# Tuning a nanobody against dihydroneopterin aldolase

The target is 7,8-dihydroneopterin aldolase from Nitriliruptoria, an enzyme of folate biosynthesis.

Target sequence: MGAGDRIELVGLRAYGRHGVQPEEHTRGQPFVVDVTLSVDLRGAGASDALRDTVDYGALADRVRAAITDTRFDLIEALAEHVAGLALDEPRVEEASVRVAKPHAPVPADVGEVAVSVTRSRESAS

Starting nanobody (VHH): EVQLVESGGGLVQAGGSLRLSCVASGIINDDDFLAWYRQPPGNERDWVATIWEDLPGYADSVKGRFTVSRDNAKNTLYLQMNSLEPEDTATYYCWDEPRKIWGQGTLVTVSS

Predicted starting complex, target first:
Amino acid sequence: MGAGDRIELVGLRAYGRHGVQPEEHTRGQPFVVDVTLSVDLRGAGASDALRDTVDYGALADRVRAAITDTRFDLIEALAEHVAGLALDEPRVEEASVRVAKPHAPVPADVGEVAVSVTRSRESAS
Amino acid sequence: EVQLVESGGGLVQAGGSLRLSCVASGIINDDDFLAWYRQPPGNERDWVATIWEDLPGYADSVKGRFTVSRDNAKNTLYLQMNSLEPEDTATYYCWDEPRKIWGQGTLVTVSS
């Protein structure tokens, strides 16, 4: 296992309607998602073969579609769903997912609201 | 400090097109979450479209017919409205989410 080897999808943006507030349901808002995959990259690095790594382009498309096409009350649930998509990739041992609302409709003056989850293949089984 | 001024409204027949502009008196940039709303006669303001960076969002009633865009060099937000219907008749407002300011509105009337 390659210690600390990772694939990162950073700053994936899509428009969604997740949240409990009325304007979150009707208007919606942008979401920013980061996905970090723990994957042993030594095999792919040696072989230069696409079959030996994760198709991160296809994963990015599935994550974008999840933000757009699903609807959760809690971004914790969206984060769980995205982590599940990442762990469907057989080579992924662990997925860390951050879901952010850069324009969250909260009473306090905060720059953004975000949740982060980490799920491993053992915890996902 | 920042003011928003809408223009481009008018009378148009059903099936026609209009392009609305919203000019900001201050600098707008990609991080600004900007929107179009409309207020039909005798009704509340309804959301129409948003844009943040190059990422737009649309109400279901206008999706496929309206296009939101911005030109940061001109400090201008646009709404291209195609295939207009009488139900699109409203005063259209632009909205700056971070600064919580509205424009003064521009009237669009769609005749049957």

The site spans the target's strand residues Arg13, Ala14, Tyr15, Pro30 and Val32, helical Thr26 and Arg27, and loop residues Arg17, Pro102 and His103. Numbering is sequential along each chain, with no antibody scheme applied.

All structures and binding outcomes here are computed, not measured. Each variant is built on, and compared with, the best design so far, called the working design. Substitutions are always in the nanobody, and the residues they contact belong to the target.

## 1. Thr50→Asn + Trp95→Tyr + Glu97→Thr

In CDR2, Thr50 hydrogen-bonds to Tyr15 and rests against Arg27. In CDR3, Trp95 grazes Arg27 and Glu97 forms a salt bridge with it. Is this variant predicted to be the better binder?

Result: No, predicted worse. Asn50 keeps the hydrogen bond, but Tyr95 loses touch and Thr97 only brushes Arg27, which also slips from the binder's Phe33. The missing salt bridge is a plausible cause.

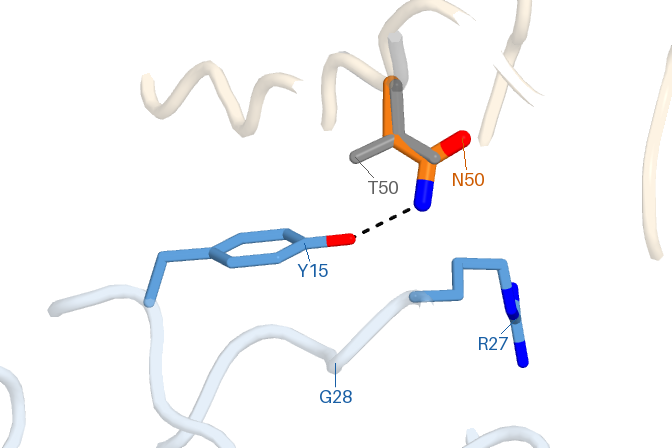
Thr50→Asn near Tyr15 and Arg27, with the old side chain gray, the new one orange and target residues blue. The close-ups each come from a single predicted structure, whose polar contacts are dashed; the discussion ignores those that don't recur across predictions.

## 2. Glu97→Asp

Glu97 pairs with Arg27. Does shortening it to aspartate help or hurt?

Result: Neither, as modelled, so Glu97 stays. Asp97 keeps the salt bridge, though it lies near the target's like-charged Glu23. Charge seems to matter more than reach.

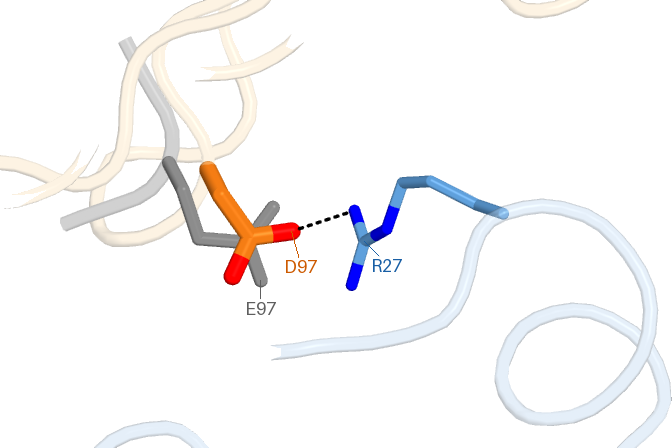
Glu97→Asp beside Arg27.

## 3. Trp52→Val

Trp52 in CDR2 lies against Arg13, Pro30, Val32, Pro102 and His103, hydrogen-bonding to the last. What's the call on valine: keep, cut, or indifferent?

Result: Keep; predicted binding improves, making this the working design. Val52 touches only Pro30 and His103, and the binder's Thr50 and Asp54 lose interactions. Meanwhile its Phe33 reaches Gln29, Trp47 meets Arg17, and Glu53 hydrogen-bonds to His103. The interface may settle differently, but the contacts don't clearly explain the gain.

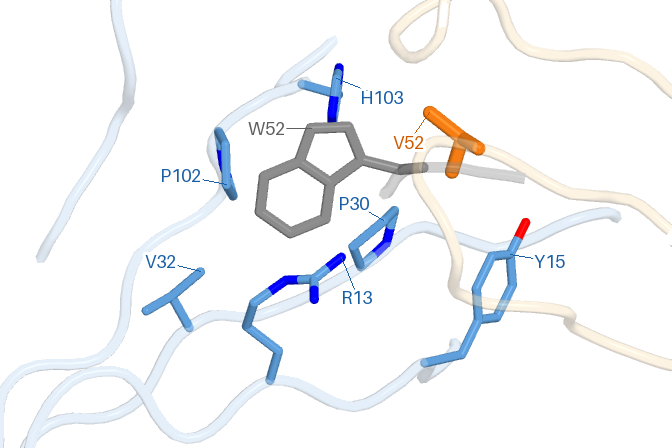
Trp52→Val among Arg13, Pro30, Val32, Pro102 and His103.

## 4. Glu53→Gln

Glu53 in CDR2 makes a salt bridge with Arg13 and a hydrogen bond with His103. Does glutamine push affinity up or down?

Result: Down, by prediction. Gln53 retains only a hydrogen bond to Arg13. The charge probably matters here because the binder's neighboring Asp54 no longer pairs with that arginine.

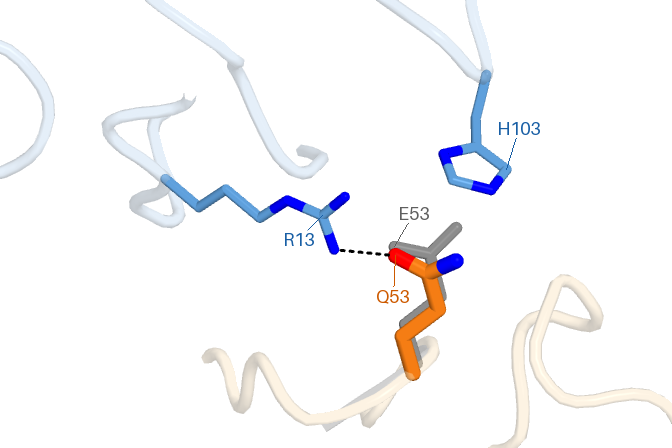
Glu53→Gln with Arg13 and His103.

## 5. Glu53→Asp + Leu55→Tyr + Pro56→Glu

Along CDR2, Glu53 holds Arg13 and His103, Leu55 covers Arg13, Ala14 and Pro30, and Pro56 skims Tyr15. In which direction does this set push binding?

Result: Downward in the model. Asp53 keeps Arg13 but loses His103, Tyr55 shifts to Ala14 and Tyr15, and Glu56 finds no lasting partner. The framework gains a hydrogen bond to Glu23 but releases Arg17, suggesting a less favorable seating.

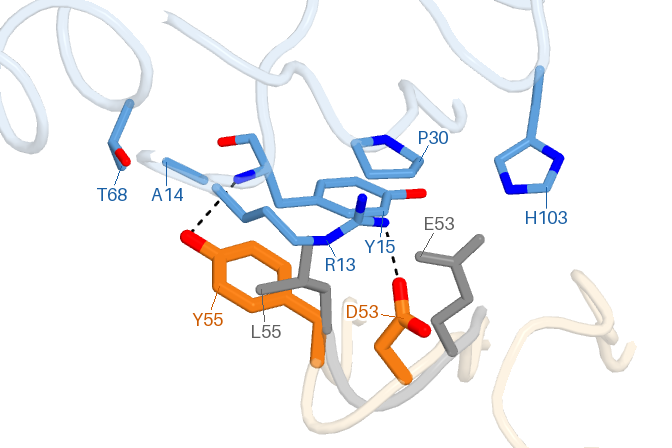
Leu55→Tyr and Glu53→Asp near Arg13, Ala14, Tyr15 and His103.

## 6. Phe33→Asp + Glu53→Gln + Gly57→Pro

Phe33 in CDR1 nestles against Arg27, Gln29, Pro30 and His103. Glu53 engages Arg13 and His103, while Gly57 in CDR2 grazes Tyr15. Is this variant predicted to bind better?

Result: No, predicted far worse, with no reliable docking. Gln53 already hurt on its own; putting charge at a packing position and stiffening the loop may compound that.

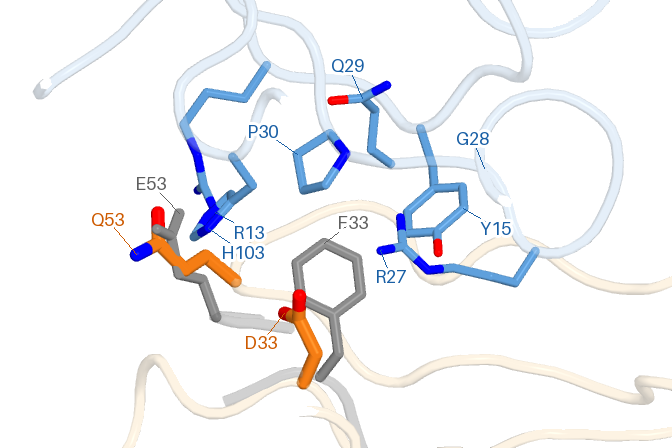
Phe33→Asp and Glu53→Gln, laid onto the earlier design's pose, near Arg13, Arg27, Pro30 and His103.

## 7. Phe33→Leu + Val52→Trp + Gly57→Asp

Phe33 spans Arg27, Gln29, Pro30 and His103, Val52 touches Pro30 and His103, and Gly57 just reaches Tyr15. Does this combination help or hurt?

Result: It helps predicted binding and becomes the working design. Leu33 keeps Pro30 and His103, Trp52 regains its broad footprint, and Asp57 leans on Tyr15 while pairing with Arg17. The binder's Trp52 and Leu55 make backbone hydrogen bonds with Tyr15, and its Asp54 recovers Arg13, although Glu53 releases His103.

Since removing tryptophan helped earlier, its value seems to depend on its neighbors. Perhaps the smaller leucine gives it room, but no substitution can take sole credit.

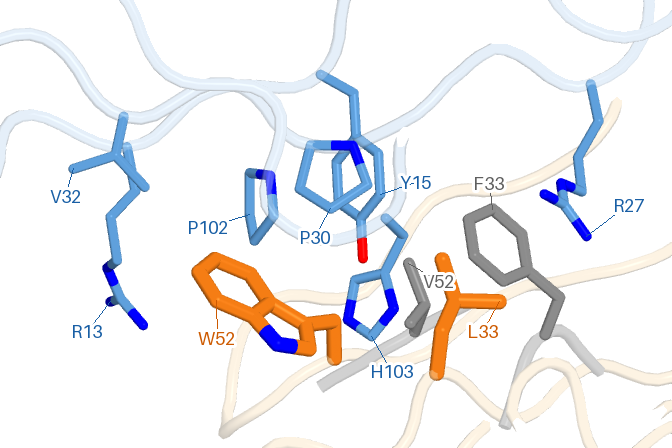
Val52→Trp and Phe33→Leu around Arg13, Pro30, Val32, Pro102 and His103.

## 8. Asp31→Pro + Asp54→Asn + Leu55→Tyr

Asp31 in CDR1 makes a backbone hydrogen bond with His103, Asp54 pairs with Arg13, and Leu55 lines Arg13, Ala14 and Tyr15. Keep, cut, or indifferent?

Result: Cut; predicted binding worsens sharply. None of the new residues holds the target consistently, and the binder's Trp52 loses Val32, Pro102 and its Tyr15 bond. CDR2 appears to loosen from the strand.

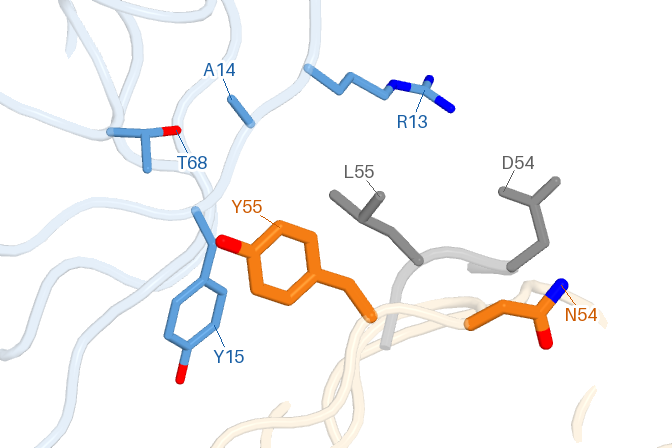
Leu55→Tyr and Asp54→Asn near Arg13, Ala14 and Tyr15.

## 9. Thr50→Val + Ile51→Val + Asp54→Glu

Thr50 rests on Tyr15, Ile51 brushes it, and Asp54 pairs with Arg13. Do these conservative CDR2 substitutions move affinity up or down?

Result: Down, as computed. The valines preserve the Tyr15 contacts and Val50 adds Arg27, but Glu54 disengages. A longer acid may be badly placed for that salt bridge.

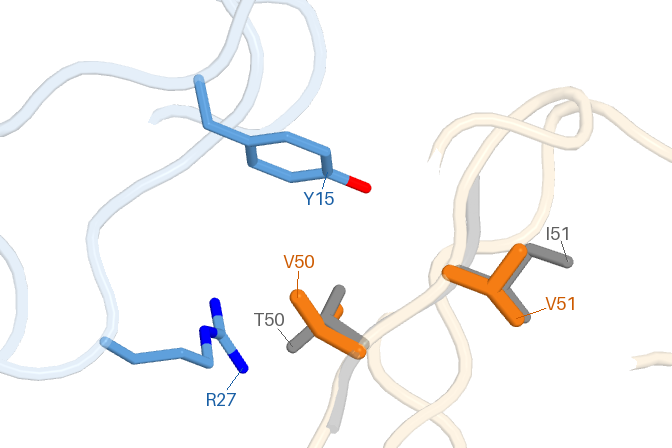
Thr50→Val and Ile51→Val with Tyr15 and Arg27.

## 10. Asp31→Gly + Asp57→Pro + Glu97→His

Asp31 bonds to His103, Asp57 touches Tyr15 and pairs with Arg17, and Glu97 pairs with Arg27. Which way does this variant push binding?

Result: Steeply downward, by prediction. Gly31 merely grazes Arg13, Pro57 keeps only Tyr15, and His97 turns to His103. The binder's Trp52 also slides off Val32 and Pro102. New packing apparently cannot replace the salt bridges.

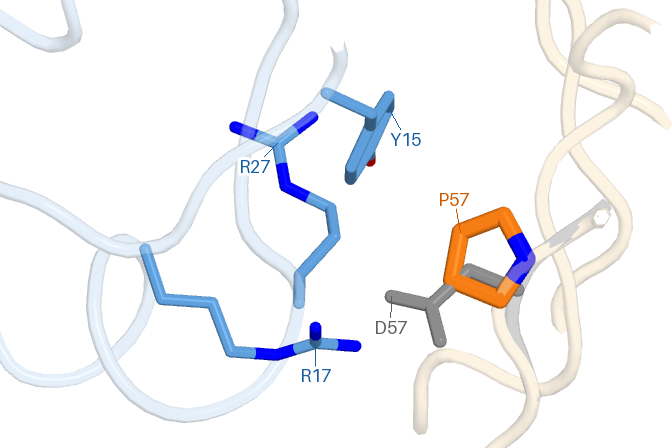
Asp57→Pro near Tyr15, Arg17 and Arg27, with the old binder laid onto the new pose.

## 11. Glu97→Tyr

Glu97 offers its negative charge to Arg27. Is the tyrosine variant predicted to be the better binder?

Result: No, predicted far worse, and the binding arrangement becomes uncertain. Aromatic rings can stack with arginine, but here that seems a poor substitute for a carboxylate.

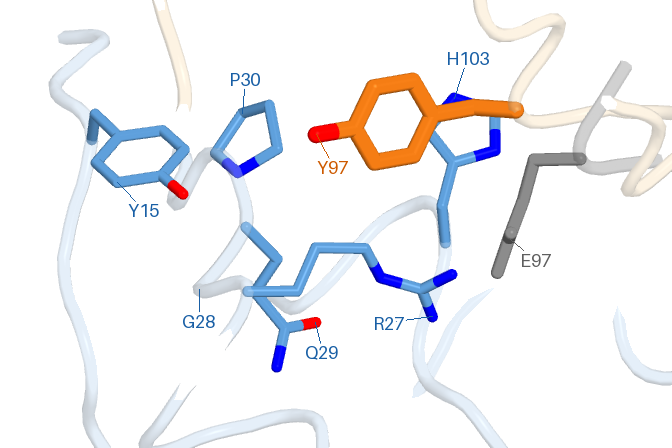
Glu97→Tyr near Arg27, Pro30 and His103.

## 12. Leu33→Val + Thr50→Tyr + Glu53→Trp

Leu33 meets Pro30 and His103, Thr50 meets Tyr15, and Glu53 pairs with Arg13. Do these substitutions help or hurt?

Result: They hurt badly in the prediction, which yields no trustworthy complex. Added rings may crowd CDR2 just as Arg13 loses an acidic partner.

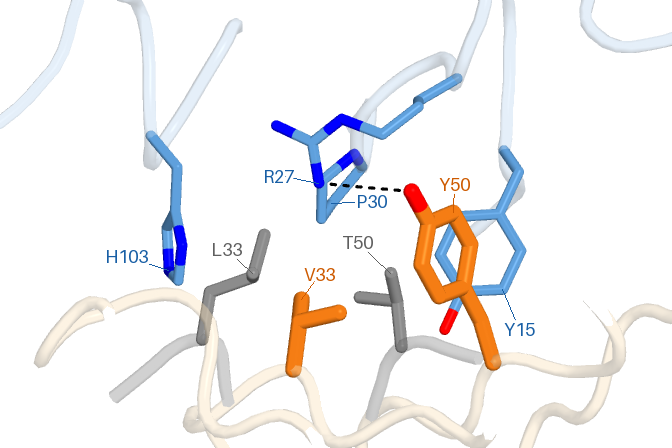
Leu33→Val and Thr50→Tyr near Tyr15, Arg27, Pro30 and His103.

## 13. Asp31→Glu

Asp31 makes a backbone hydrogen bond with His103. Is glutamate a keep, a cut, or indifferent?

Result: Indifferent; predicted binding is flat, and Asp31 stays. Glu31 makes the same bond, so side-chain length probably matters little.

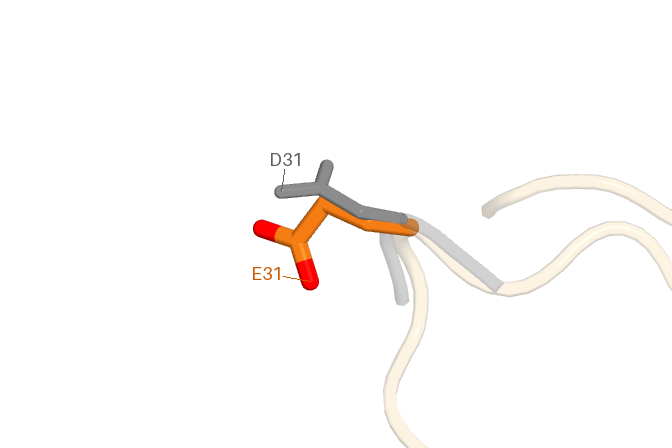
Asp31→Glu, with no target residue close enough to draw.

## 14. Glu97→Gly

Glu97 forms CDR3's salt bridge with Arg27. Does glycine push affinity up or down?

Result: Far down in the model. Gly97 loses contact, and the binder's Trp95 settling against Arg27 doesn't compensate. With small and large replacements both faring poorly, lost charge is the likeliest explanation.

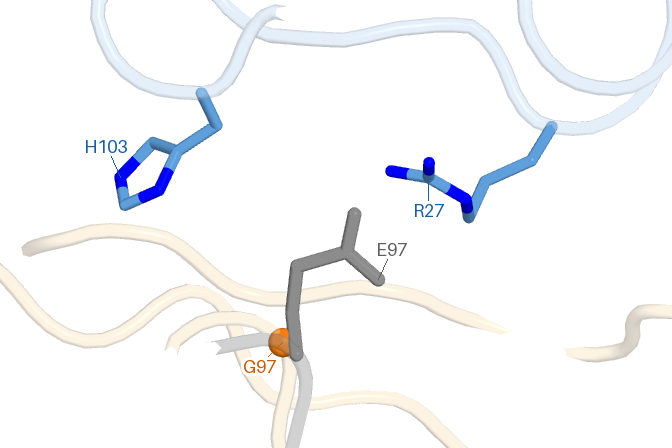
Glu97→Gly with Arg27 and His103.

## 15. Asp57→Leu

Asp57 lies against Tyr15 and pairs with Arg17. In which direction does leucine push binding?

Result: Strongly downward, as predicted from the structure. Leu57 still touches Tyr15 but cannot form the salt bridge. The two side chains are similar in shape, so the acidic group is probably what counts.

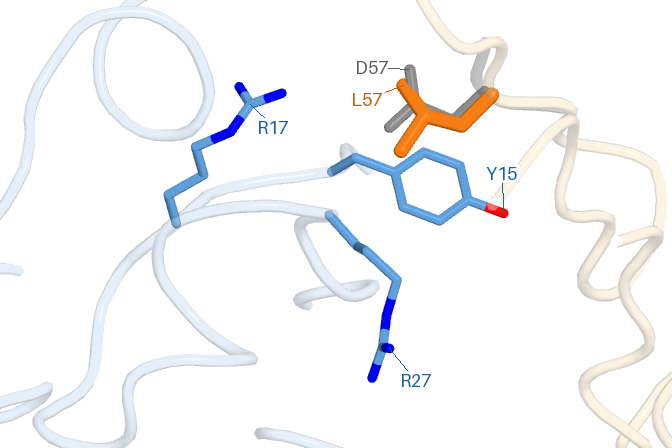
Asp57→Leu near Tyr15, Arg17 and Arg27.

## 16. Leu55→Ile + Pro56→Leu + Glu97→Pro

Leu55 runs along Arg13, Ala14 and Tyr15, Pro56 skims Tyr15, and Glu97 pairs with Arg27. Is this variant predicted to bind better?

Result: No, predicted far worse, with no dependable placement on the target. Losing the acid at 97 could be enough, so this says little about the CDR2 substitutions.

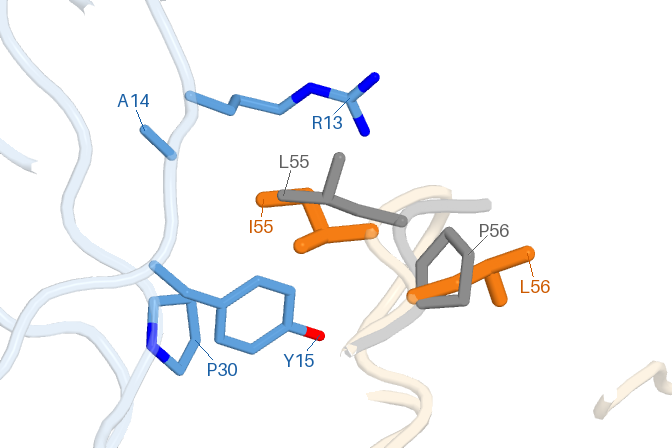
Leu55→Ile and Pro56→Leu, laid onto the earlier design's pose, near Arg13, Ala14, Tyr15 and Pro30.

## 17. Glu53→Gln + Glu97→Asp + Pro98→Asp

Glu53 pairs with Arg13 and Glu97 with Arg27, while Pro98 in CDR3 has no consistent partner. Does this set help or hurt?

Result: It helps, by prediction, and becomes the working design. Gln53 hydrogen-bonds to Arg13, Asp97 keeps its salt bridge, and Asp98 adds a hydrogen bond to His103. That new bond may drive the gain, though Asp98 is never tested alone. Gln53 hurt earlier but may be tolerated now that the binder's Asp54 pairs with Arg13.

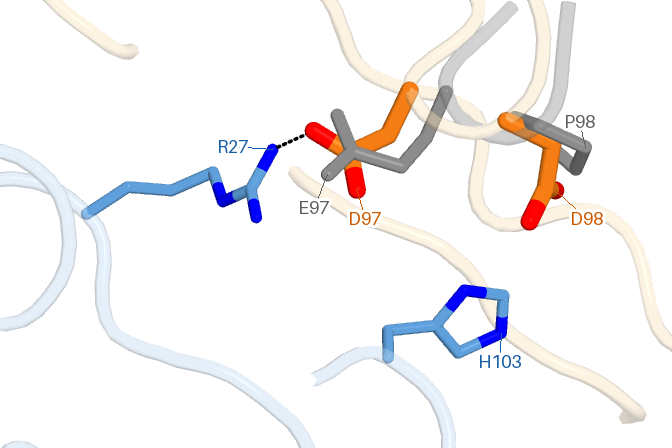
Glu97→Asp and Pro98→Asp with Arg27 and His103.

## 18. Asp32→Asn

Asp32 in CDR1 lightly touches His103. What's the call on asparagine: keep, cut, or indifferent?

Result: Indifferent; modelled binding is about the same, so Asp32 remains. Asn32 is equally peripheral, suggesting this charge contributes little.

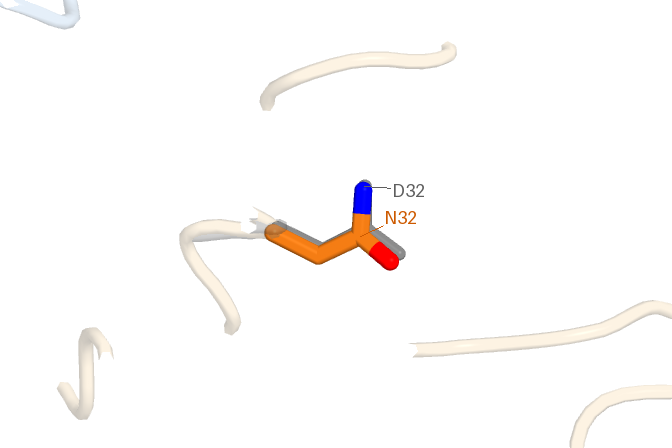
Asp32→Asn, with no target residue near enough to show.

## 19. Thr50→Tyr

Thr50 sits against Tyr15. Does tyrosine move affinity up or down?

Result: A long way down, as computed. Tyr50 touches Arg27 as well as Tyr15, so the contacts don't explain the drop. The ring may be too bulky for the space between them.

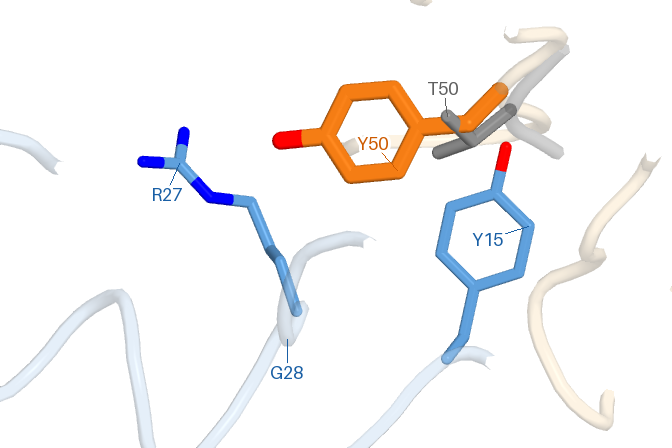
Thr50→Tyr near Tyr15, Arg27 and Gly28.

## What this target wants

The best design is variant 17, carrying Phe33→Leu + Glu53→Gln + Gly57→Asp + Glu97→Asp + Pro98→Asp relative to the start. It is predicted to bind far better, with a confidently modelled interface.

Final sequence: EVQLVESGGGLVQAGGSLRLSCVASGIINDDDLLAWYRQPPGNERDWVATIWQDLPDYADSVKGRFTVSRDNAKNTLYLQMNSLEPEDTATYYCWDDDRKIWGQGTLVTVSS

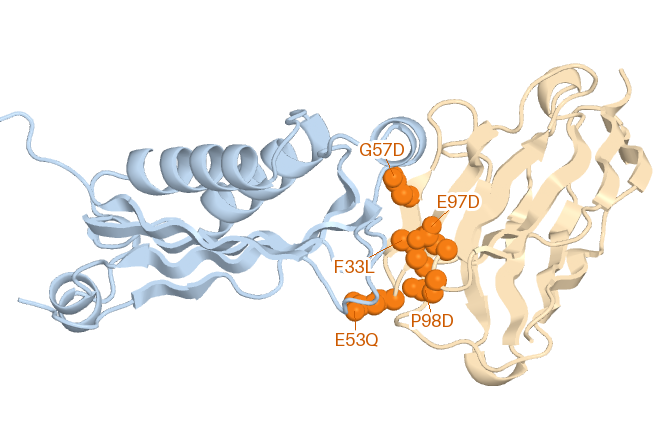
The final complex, with the target pale blue, the binder pale orange and side chains that differ from the start as orange spheres.

The predictions favor well-placed acids facing the target's arginines. Binder position 97 needs Asp or Glu for Arg27, and Asp54 suits Arg13, with Gln53 alongside. Asp57 is strongly preferred over leucine, although the final model shows it touching Tyr15 without the earlier Arg17 salt bridge.

For packing, they favor Trp52 across Pro30, Val32, Pro102 and His103 when accompanied by Leu33 and Asp57. Leu55 lines the Arg13–Tyr15 strand, and compact Thr50 sits against Tyr15. The binder's Asp31 and Asp98 hydrogen-bond to His103, while position 31 tolerates Glu and position 32 tolerates Asn.

The predictions argue against removing the acid at 57 or 97 and against tyrosine at 50. Tyrosine at 55 and changes to Asp54 also look risky, though those appear only in combinations.